Nanobody substitutions against an ArsR family regulator

A glutamine on a strand of the target, an ArsR family transcriptional regulator from Halobacteria, offers a binder both its backbone and its side chain for hydrogen bonding. The site also includes a hydrophobic patch and several acidic residues. All structures and outcomes here are computed predictions, untested by experiment.

Target: MDPTSSQRYRRHSREDPRHETFQDDDVIQRVLEPLDDPDCLEILDAIDEEPLSAREIAETCDLPLSTSYRKLELLVDAGIVAQGVRLSSSGSHTSEYERLVDDVKLSVTPDGFTLRISRRDVDRR

Starting nanobody: QVQLVESGGGLVQAEGSLRLSCLVSGDIFRNAALGWYRQAPGKQREFVARIIGGVFISYADSVRGRFTISKDNSKKTLYLQMGSLQPEDTAVYYCRLIPRSGYWGQGTQVTVSS

Folding the sequences together gives this model.
């Protein structure tokens, strides 16, 4: 009856890399630090679908605002989150934070540690 | 509010070099994910390079080894150092705030003559 139930999706840019691989121990540790932090993990869940301001994150995650900024700094330094700008209908703007990764994979091999980051599609929004 | 202003484009001979700059207004520069994209006439916009978190750098295969992305937080400026330029690099180059599709600069033209 319906042989074409799945329709064509937005095309992904062929030059935009979706996977990045790192073997530098300092880079790997920078990424792993916030991933070993329960507050950082909760923040990532809170911004999974939509960016949020620091105040919205603090409310959603039940964290003090100062703690939220400190945790966001860890996530930003890890390349997992970026700060951007939300433009309101009044023309003012508010800083917001957006998740940049779909997943992070750590591989432990005889040659050492390898970290692979899968980035979200930059044209998805 | 945030504005991105590119500069440094121009006409250059093949095998030459140029450095593009993108001045980003606003306090978000240090924590933003930033990139360079380009669009040649009649073609789709394509990724060139991005820098996230100061150390997470990616390049398109077509420019790897020839182009270098960097930034200077004190000047709120993103750079693209382009070397070994070829006619195929001719395009309007845009800087961009990633992943927001609505935050682009106006572009700077790079023309590489043979």
């Amino acid at each position: 009856m319906d042989p074409t139930s799945s329709q064509r999706y937005r095309r992904h840019s062929r030059e935009d890399p979706r996977h990045e691989t790192f073997q530098d121990d300092d880079v790997i540790q920078r990424v792993l630090e916030p991933l070993d932090d329960p507050d950082c993990l909760e923040i990532l869940d809170a911004i999974d679908e939509e960016p949020l301001s620091a105040r919205e994150i603090a409310e959603t995650c039940d964290l003090p605002l100062s703690t939220s900024y400190r945790k966001l700094e860890l996530l930003v330094d890890a390349g997992i989150v970026a700060q951007g700008v939300r433009l309101s209908s009044s023309g003012s703007h508010t800083s917001e934070y957006e998740r940049l990764v779909d997943d992070v994979k750590l591989s432990v091999t005889p040659d050492g540690f390898t970290l692979r980051i899968s980035r979200r599609d930059v044209d998805r929004r | 509010q945030v504005q991105l202003v590119e500069s440094g484009g121009g006409l250059v001979q093949a095998e030459g070099s140029l450095r593009l700059s993108c001045l980003v207004s606003g306090d978000i520069f240090r924590n933003a994910a930033l990139g360079w994209y380009r669009q040649a006439p009649g073609k789709q916009r394509e990724f060139v390079a991005r820098i996230i978190g100061g150390v997470f750098i990616s390049y398109a295969d077509s420019v790897r080894g020839r182009f270098t992305i960097s930034k200077d937080n004190s000047k709120k400026t993103l750079y693209l150092q382009m070397g070994s330029l070829q006619p195929e690099d001719t395009a309007v180059y845009y800087c961009r705030l990633i992943p927001r599709s609505g935050y682009w600069g106006q572009g700077t033209q790079v023309t590489v003559s043979s």

Numbering runs sequentially along each chain, without an antibody scheme. The glutamine, target Q83, meets binder N31 in CDR1. In CDR2, binder F56 lies against target F22, V27, V31 and I117, while CDR3 arginines pair with target E98 and D123.

1. Problem: Is the binder with N31Y predicted to be weaker or stronger? Solution: Much weaker. Tyrosine keeps the packing against target V76 and Q83 and the backbone hydrogen bond, but loses asparagine's additional bond to Q83, a likely cause of the drop.

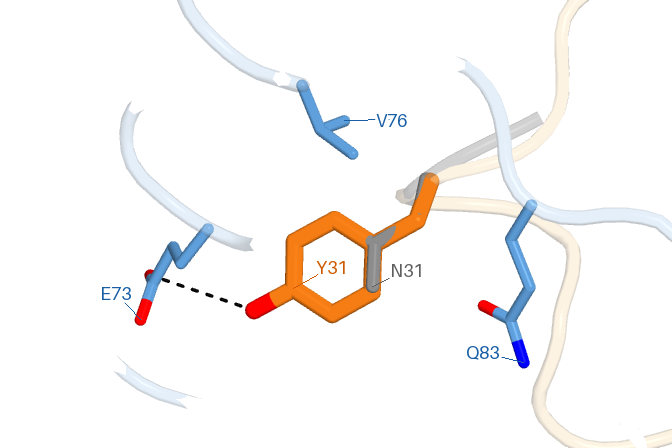
N31Y, with the old side chain gray, the new one orange, and target E73, V76 and Q83 blue. The close-ups each come from a single predicted structure, whose polar contacts are dashed; the text goes by what most predictions agree on, which may be fewer bonds.

2. Problem: Could R50I cost the binder some of its grip? Solution: Yes, the predicted grip loosens sharply. This CDR2 arginine forms a salt bridge with target E20 and bonds to the P17 backbone. Isoleucine can do neither, and the variant cannot be placed reliably.

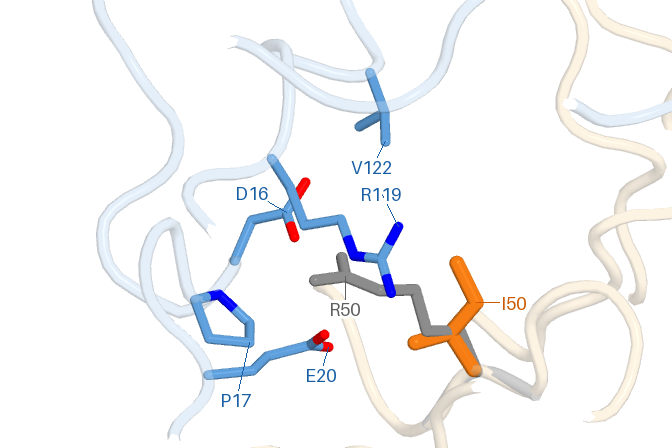
R50I laid onto the earlier pose, with target P17, E20 and R119.

3. Problem: With R50Y, is modelled binding tightened or loosened? Solution: Seemingly neither. Tyrosine hydrogen-bonds to target E20 and rests against V122, perhaps making up for the lost salt bridge.

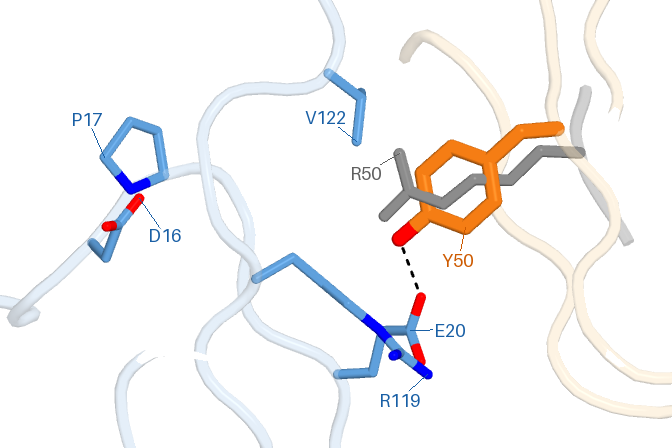
R50Y beside target E20, R119 and V122.

4. Problem: Should A33V be considered a downgrade? Solution: Yes, a predicted downgrade. This CDR1 alanine only grazes target A82 and L100. Valine presses against L100, the binder shifts, and contacts with target P17 and R30 disappear, suggesting little spare room. The starting nanobody remains the best design so far.

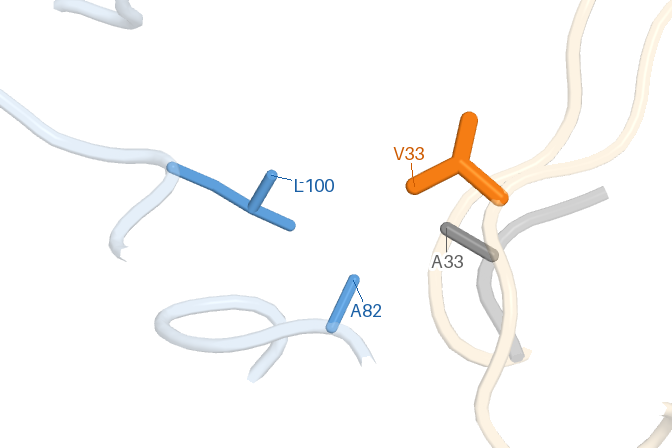
A33V beside target A82 and L100.

5. Problem: Say whether Y103M raises predicted binding. Solution: It does. At the end of CDR3, tyrosine hardly reaches target V85 and L87, whereas flexible methionine settles against V85 and H93, apparently a closer fit. Binder V2 also gains a backbone hydrogen bond to target H93. Y103M is carried forward.

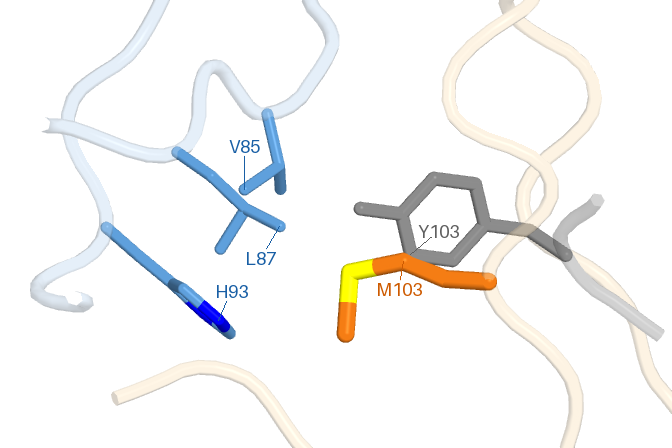
Y103M with target V85, L87 and H93.

6. Problem: Does R100I help or hurt? Solution: Neither, as computed. This CDR3 position loses its salt bridge and backbone hydrogen bond to target E98, but also sheds a positive charge near target R124. The effects may cancel.

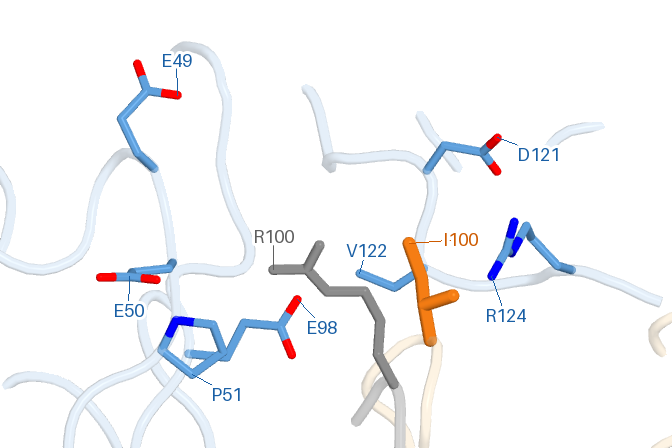
R100I near target E98 and R124.

7. Problem: Is the binder with R50F expected to be weaker or stronger? Solution: Far weaker. Arginine's salt bridges, here with target E20 and D123, give way to packing against R119. Phenylalanine lacks the hydroxyl of the tolerated tyrosine, which suggests that polarity matters here.

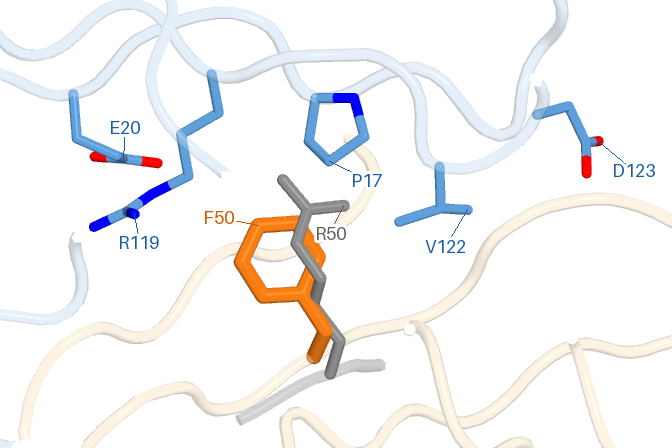
R50F with target E20, R119 and D123.

8. Problem: Could G53Y cost the binder some grip? Solution: Yes, the modelled grip loosens greatly. This CDR2 glycine scarcely meets the target, while tyrosine lies against target V76 and D77 and hydrogen-bonds to D77. These added contacts do not explain the loss.

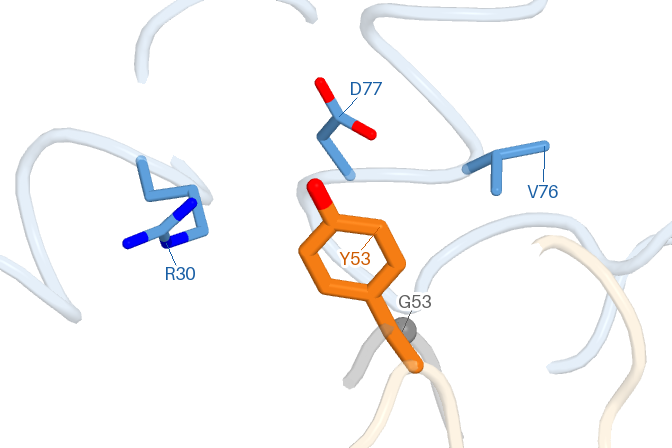
G53Y beside target R30, V76 and D77.

9. Problem: With P99G, is binding tightened or loosened? Solution: Tightened, going by the prediction. Proline's contact with target G84 goes, as does binder R100's salt bridge to target E98, but binder R96 gains one with target D123. Glycine makes little contact itself and may let CDR3 settle differently. P99G joins Y103M in the best design so far.

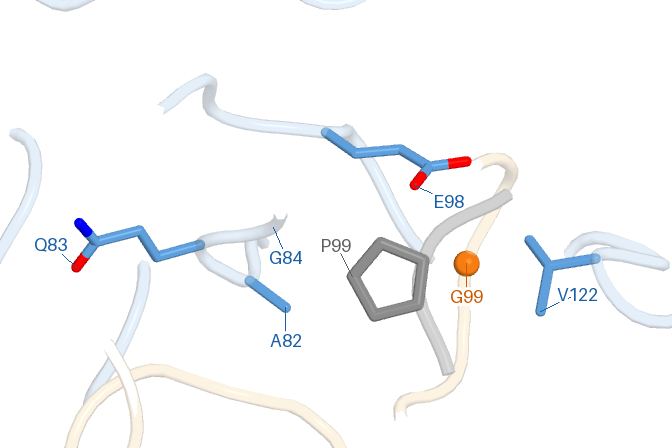
P99G near target G84, E98 and V122.

10. Problem: Should R50S count as a downgrade from the best design so far? Solution: No, the prediction is essentially a lateral move. Serine gives up salt bridges with target D16 and E20 and finds no lasting partner. Those bridges seem dispensable, perhaps because removing arginine also relieves repulsion from target R119.

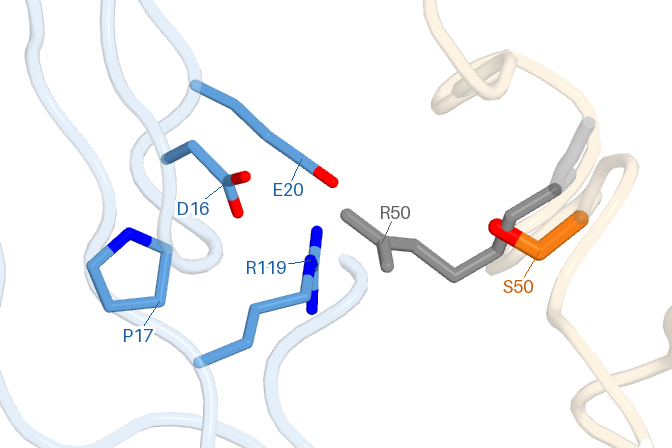
R50S with target D16, E20 and R119.

11. Problem: Say whether N31I raises binding. Solution: It doesn't; predicted binding falls steeply. Isoleucine only brushes target Q83, losing both hydrogen bonds to it and the packing against V76. As with tyrosine, asparagine's polar fit appears hard to replace.

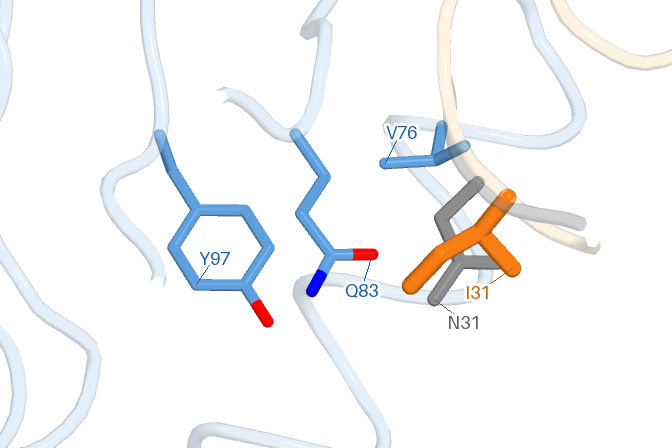
N31I beside target V76, Q83 and Y97.

12. Problem: Do G53Y and F56Y together help or hurt? Solution: They hurt predicted binding. Binder Y53 again bonds to target D77. Binder Y56 gains hydrogen bonds to the backbone of target D77 and A78 but loses hydrophobic contact with V27 and I117. G53Y fares badly alone and may be responsible; the separate effect of F56Y is unknown.

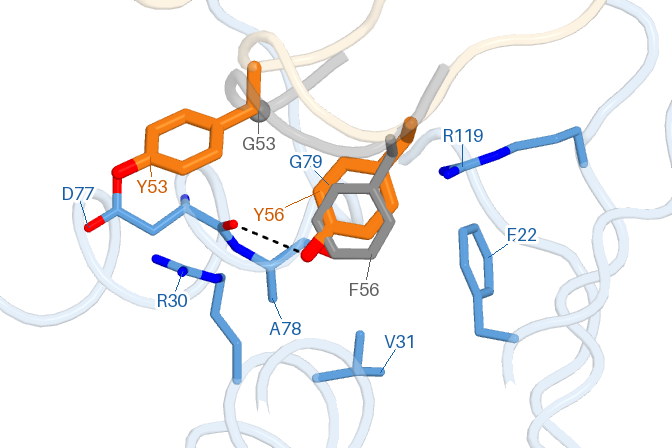
G53Y and F56Y with target F22, V31, D77 and A78.

13. Problem: Is the binder with S58A and R96K weaker or stronger? Solution: Stronger, as modelled. In CDR2, alanine trades serine's hydrogen bond to target E20 for packing against P17. In CDR3, lysine keeps the salt bridge with target D123. Neither substitution can be credited alone, and both are carried forward.

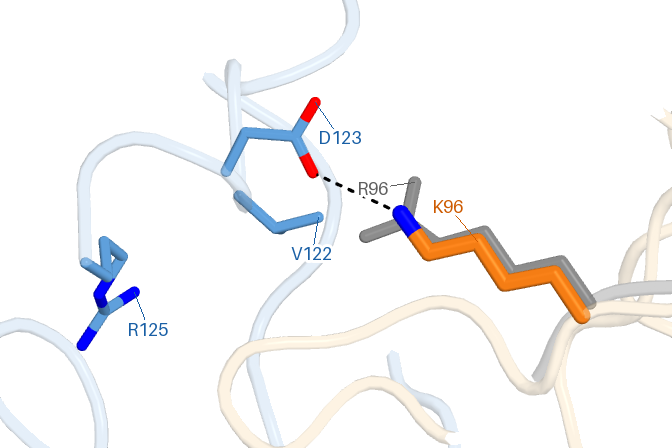
R96K beside target V122, D123 and R125.

14. Problem: Could L97D cost the binder some of its hold? Solution: Yes, the predicted hold is far looser. This CDR3 leucine rests on target V85, whereas aspartate keeps no stable contact. A charge probably suits this hydrophobic spot poorly, and binder V2 also loses its bond to target H93.

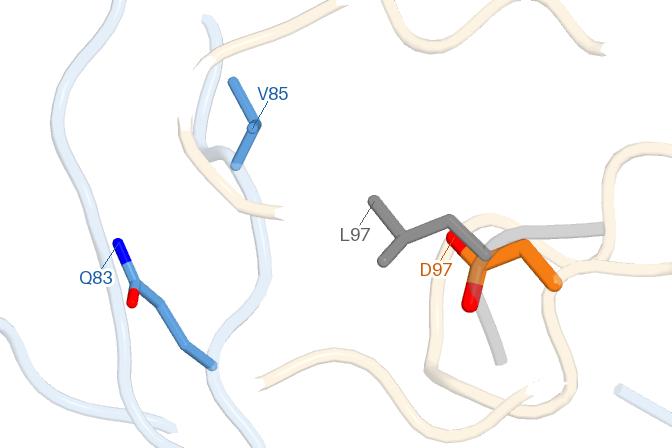
L97D near target Q83 and V85.

15. Problem: With G99D, is computed binding tightened or loosened? Solution: Apparently neither. Aspartate adds contact with target G84 and a hydrogen bond to the V85 backbone. Binder R100, however, loses its bond to target E98 and approaches positively charged target R86, possibly offsetting the gain. Glycine stays.

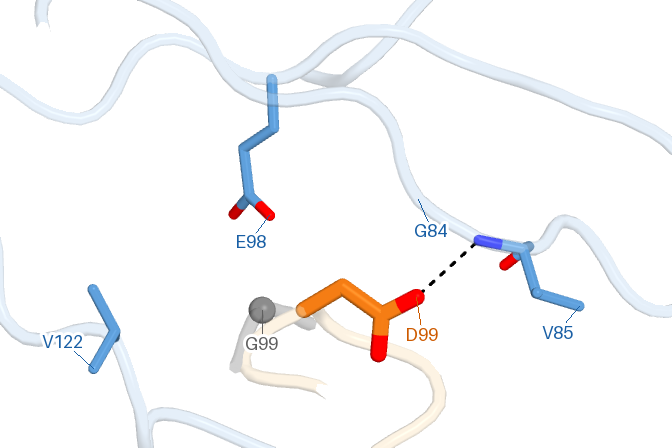
G99D with target G84, V85 and E98.

16. Problem: Is the R100L design a downgrade? Solution: No, it is predicted to be about level. Leucine preserves the contact with target P51 and the backbone hydrogen bond to E98, and also leans on E98. As with isoleucine, arginine's charge seems unnecessary here.

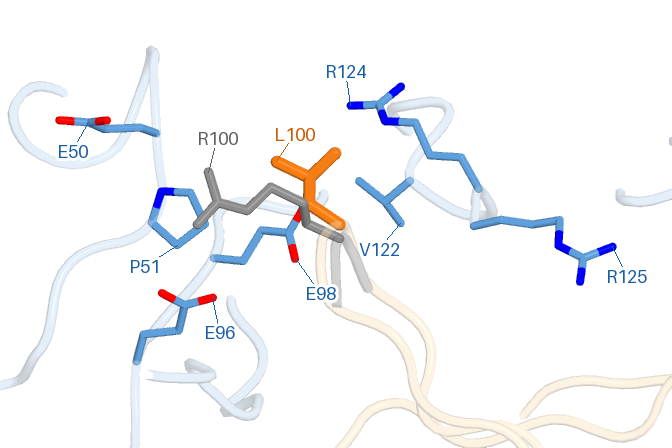
R100L near target P51, E98 and R124.

17. Problem: Say whether A32P raises binding. Solution: It doesn't; expected binding drops a long way. Neither residue makes much contact, but with proline the binder shifts and its neighboring N31 loses target V76 and both bonds to Q83. Proline's rigid backbone plausibly distorts CDR1.

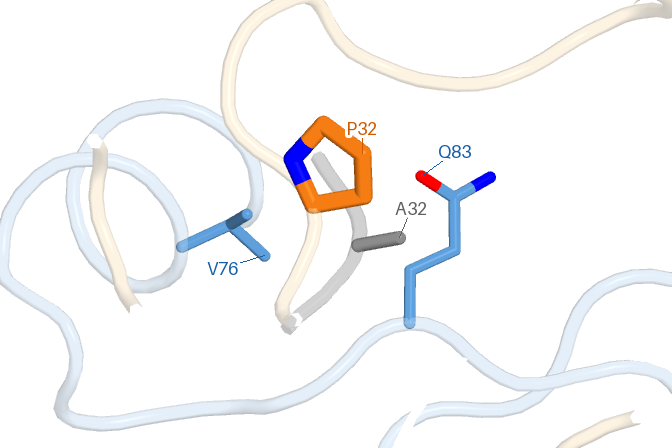
A32P beside target V76 and Q83.

The best design overall is design 13, carrying S58A, R96K, P99G and Y103M. It is predicted to bind far better than the start, with a confidently modelled interface.

Final nanobody: QVQLVESGGGLVQAEGSLRLSCLVSGDIFRNAALGWYRQAPGKQREFVARIIGGVFIAYADSVRGRFTISKDNSKKTLYLQMGSLQPEDTAVYYCKLIGRSGMWGQGTQVTVSS

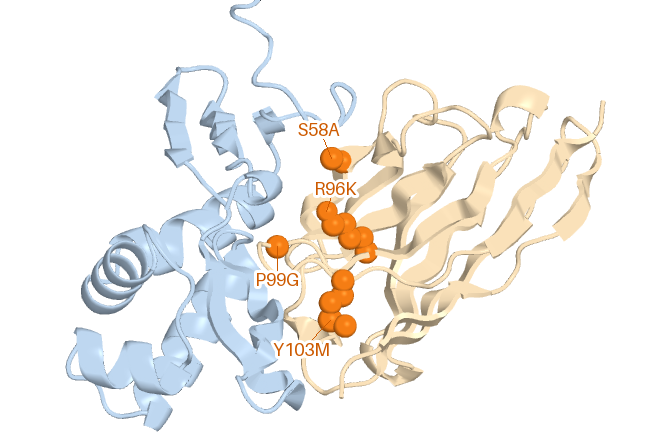
The final complex, with the target pale blue, the binder pale orange and side chains that differ from the start as orange spheres.

What does this target want from a binder? The predictions favor asparagine at binder position 31, bonded twice to target Q83, and hydrophobic side chains at 97 and 103 against target V85. The favored design also keeps binder F56 on the hydrophobic patch, I52 against target L100, and a positive charge at 96 facing target D123, with K96 and A58 supported only as a pair.

At binder position 50, the predictions accept polar arginine, tyrosine or serine and disfavor isoleucine and phenylalanine. Position 99 does better with glycine than proline and tolerates aspartate, while 100 takes charged or aliphatic side chains. They advise against proline at 32, added bulk at 33 or 53, and aspartate at 97. Extra contacts alone do not ensure stronger predicted binding.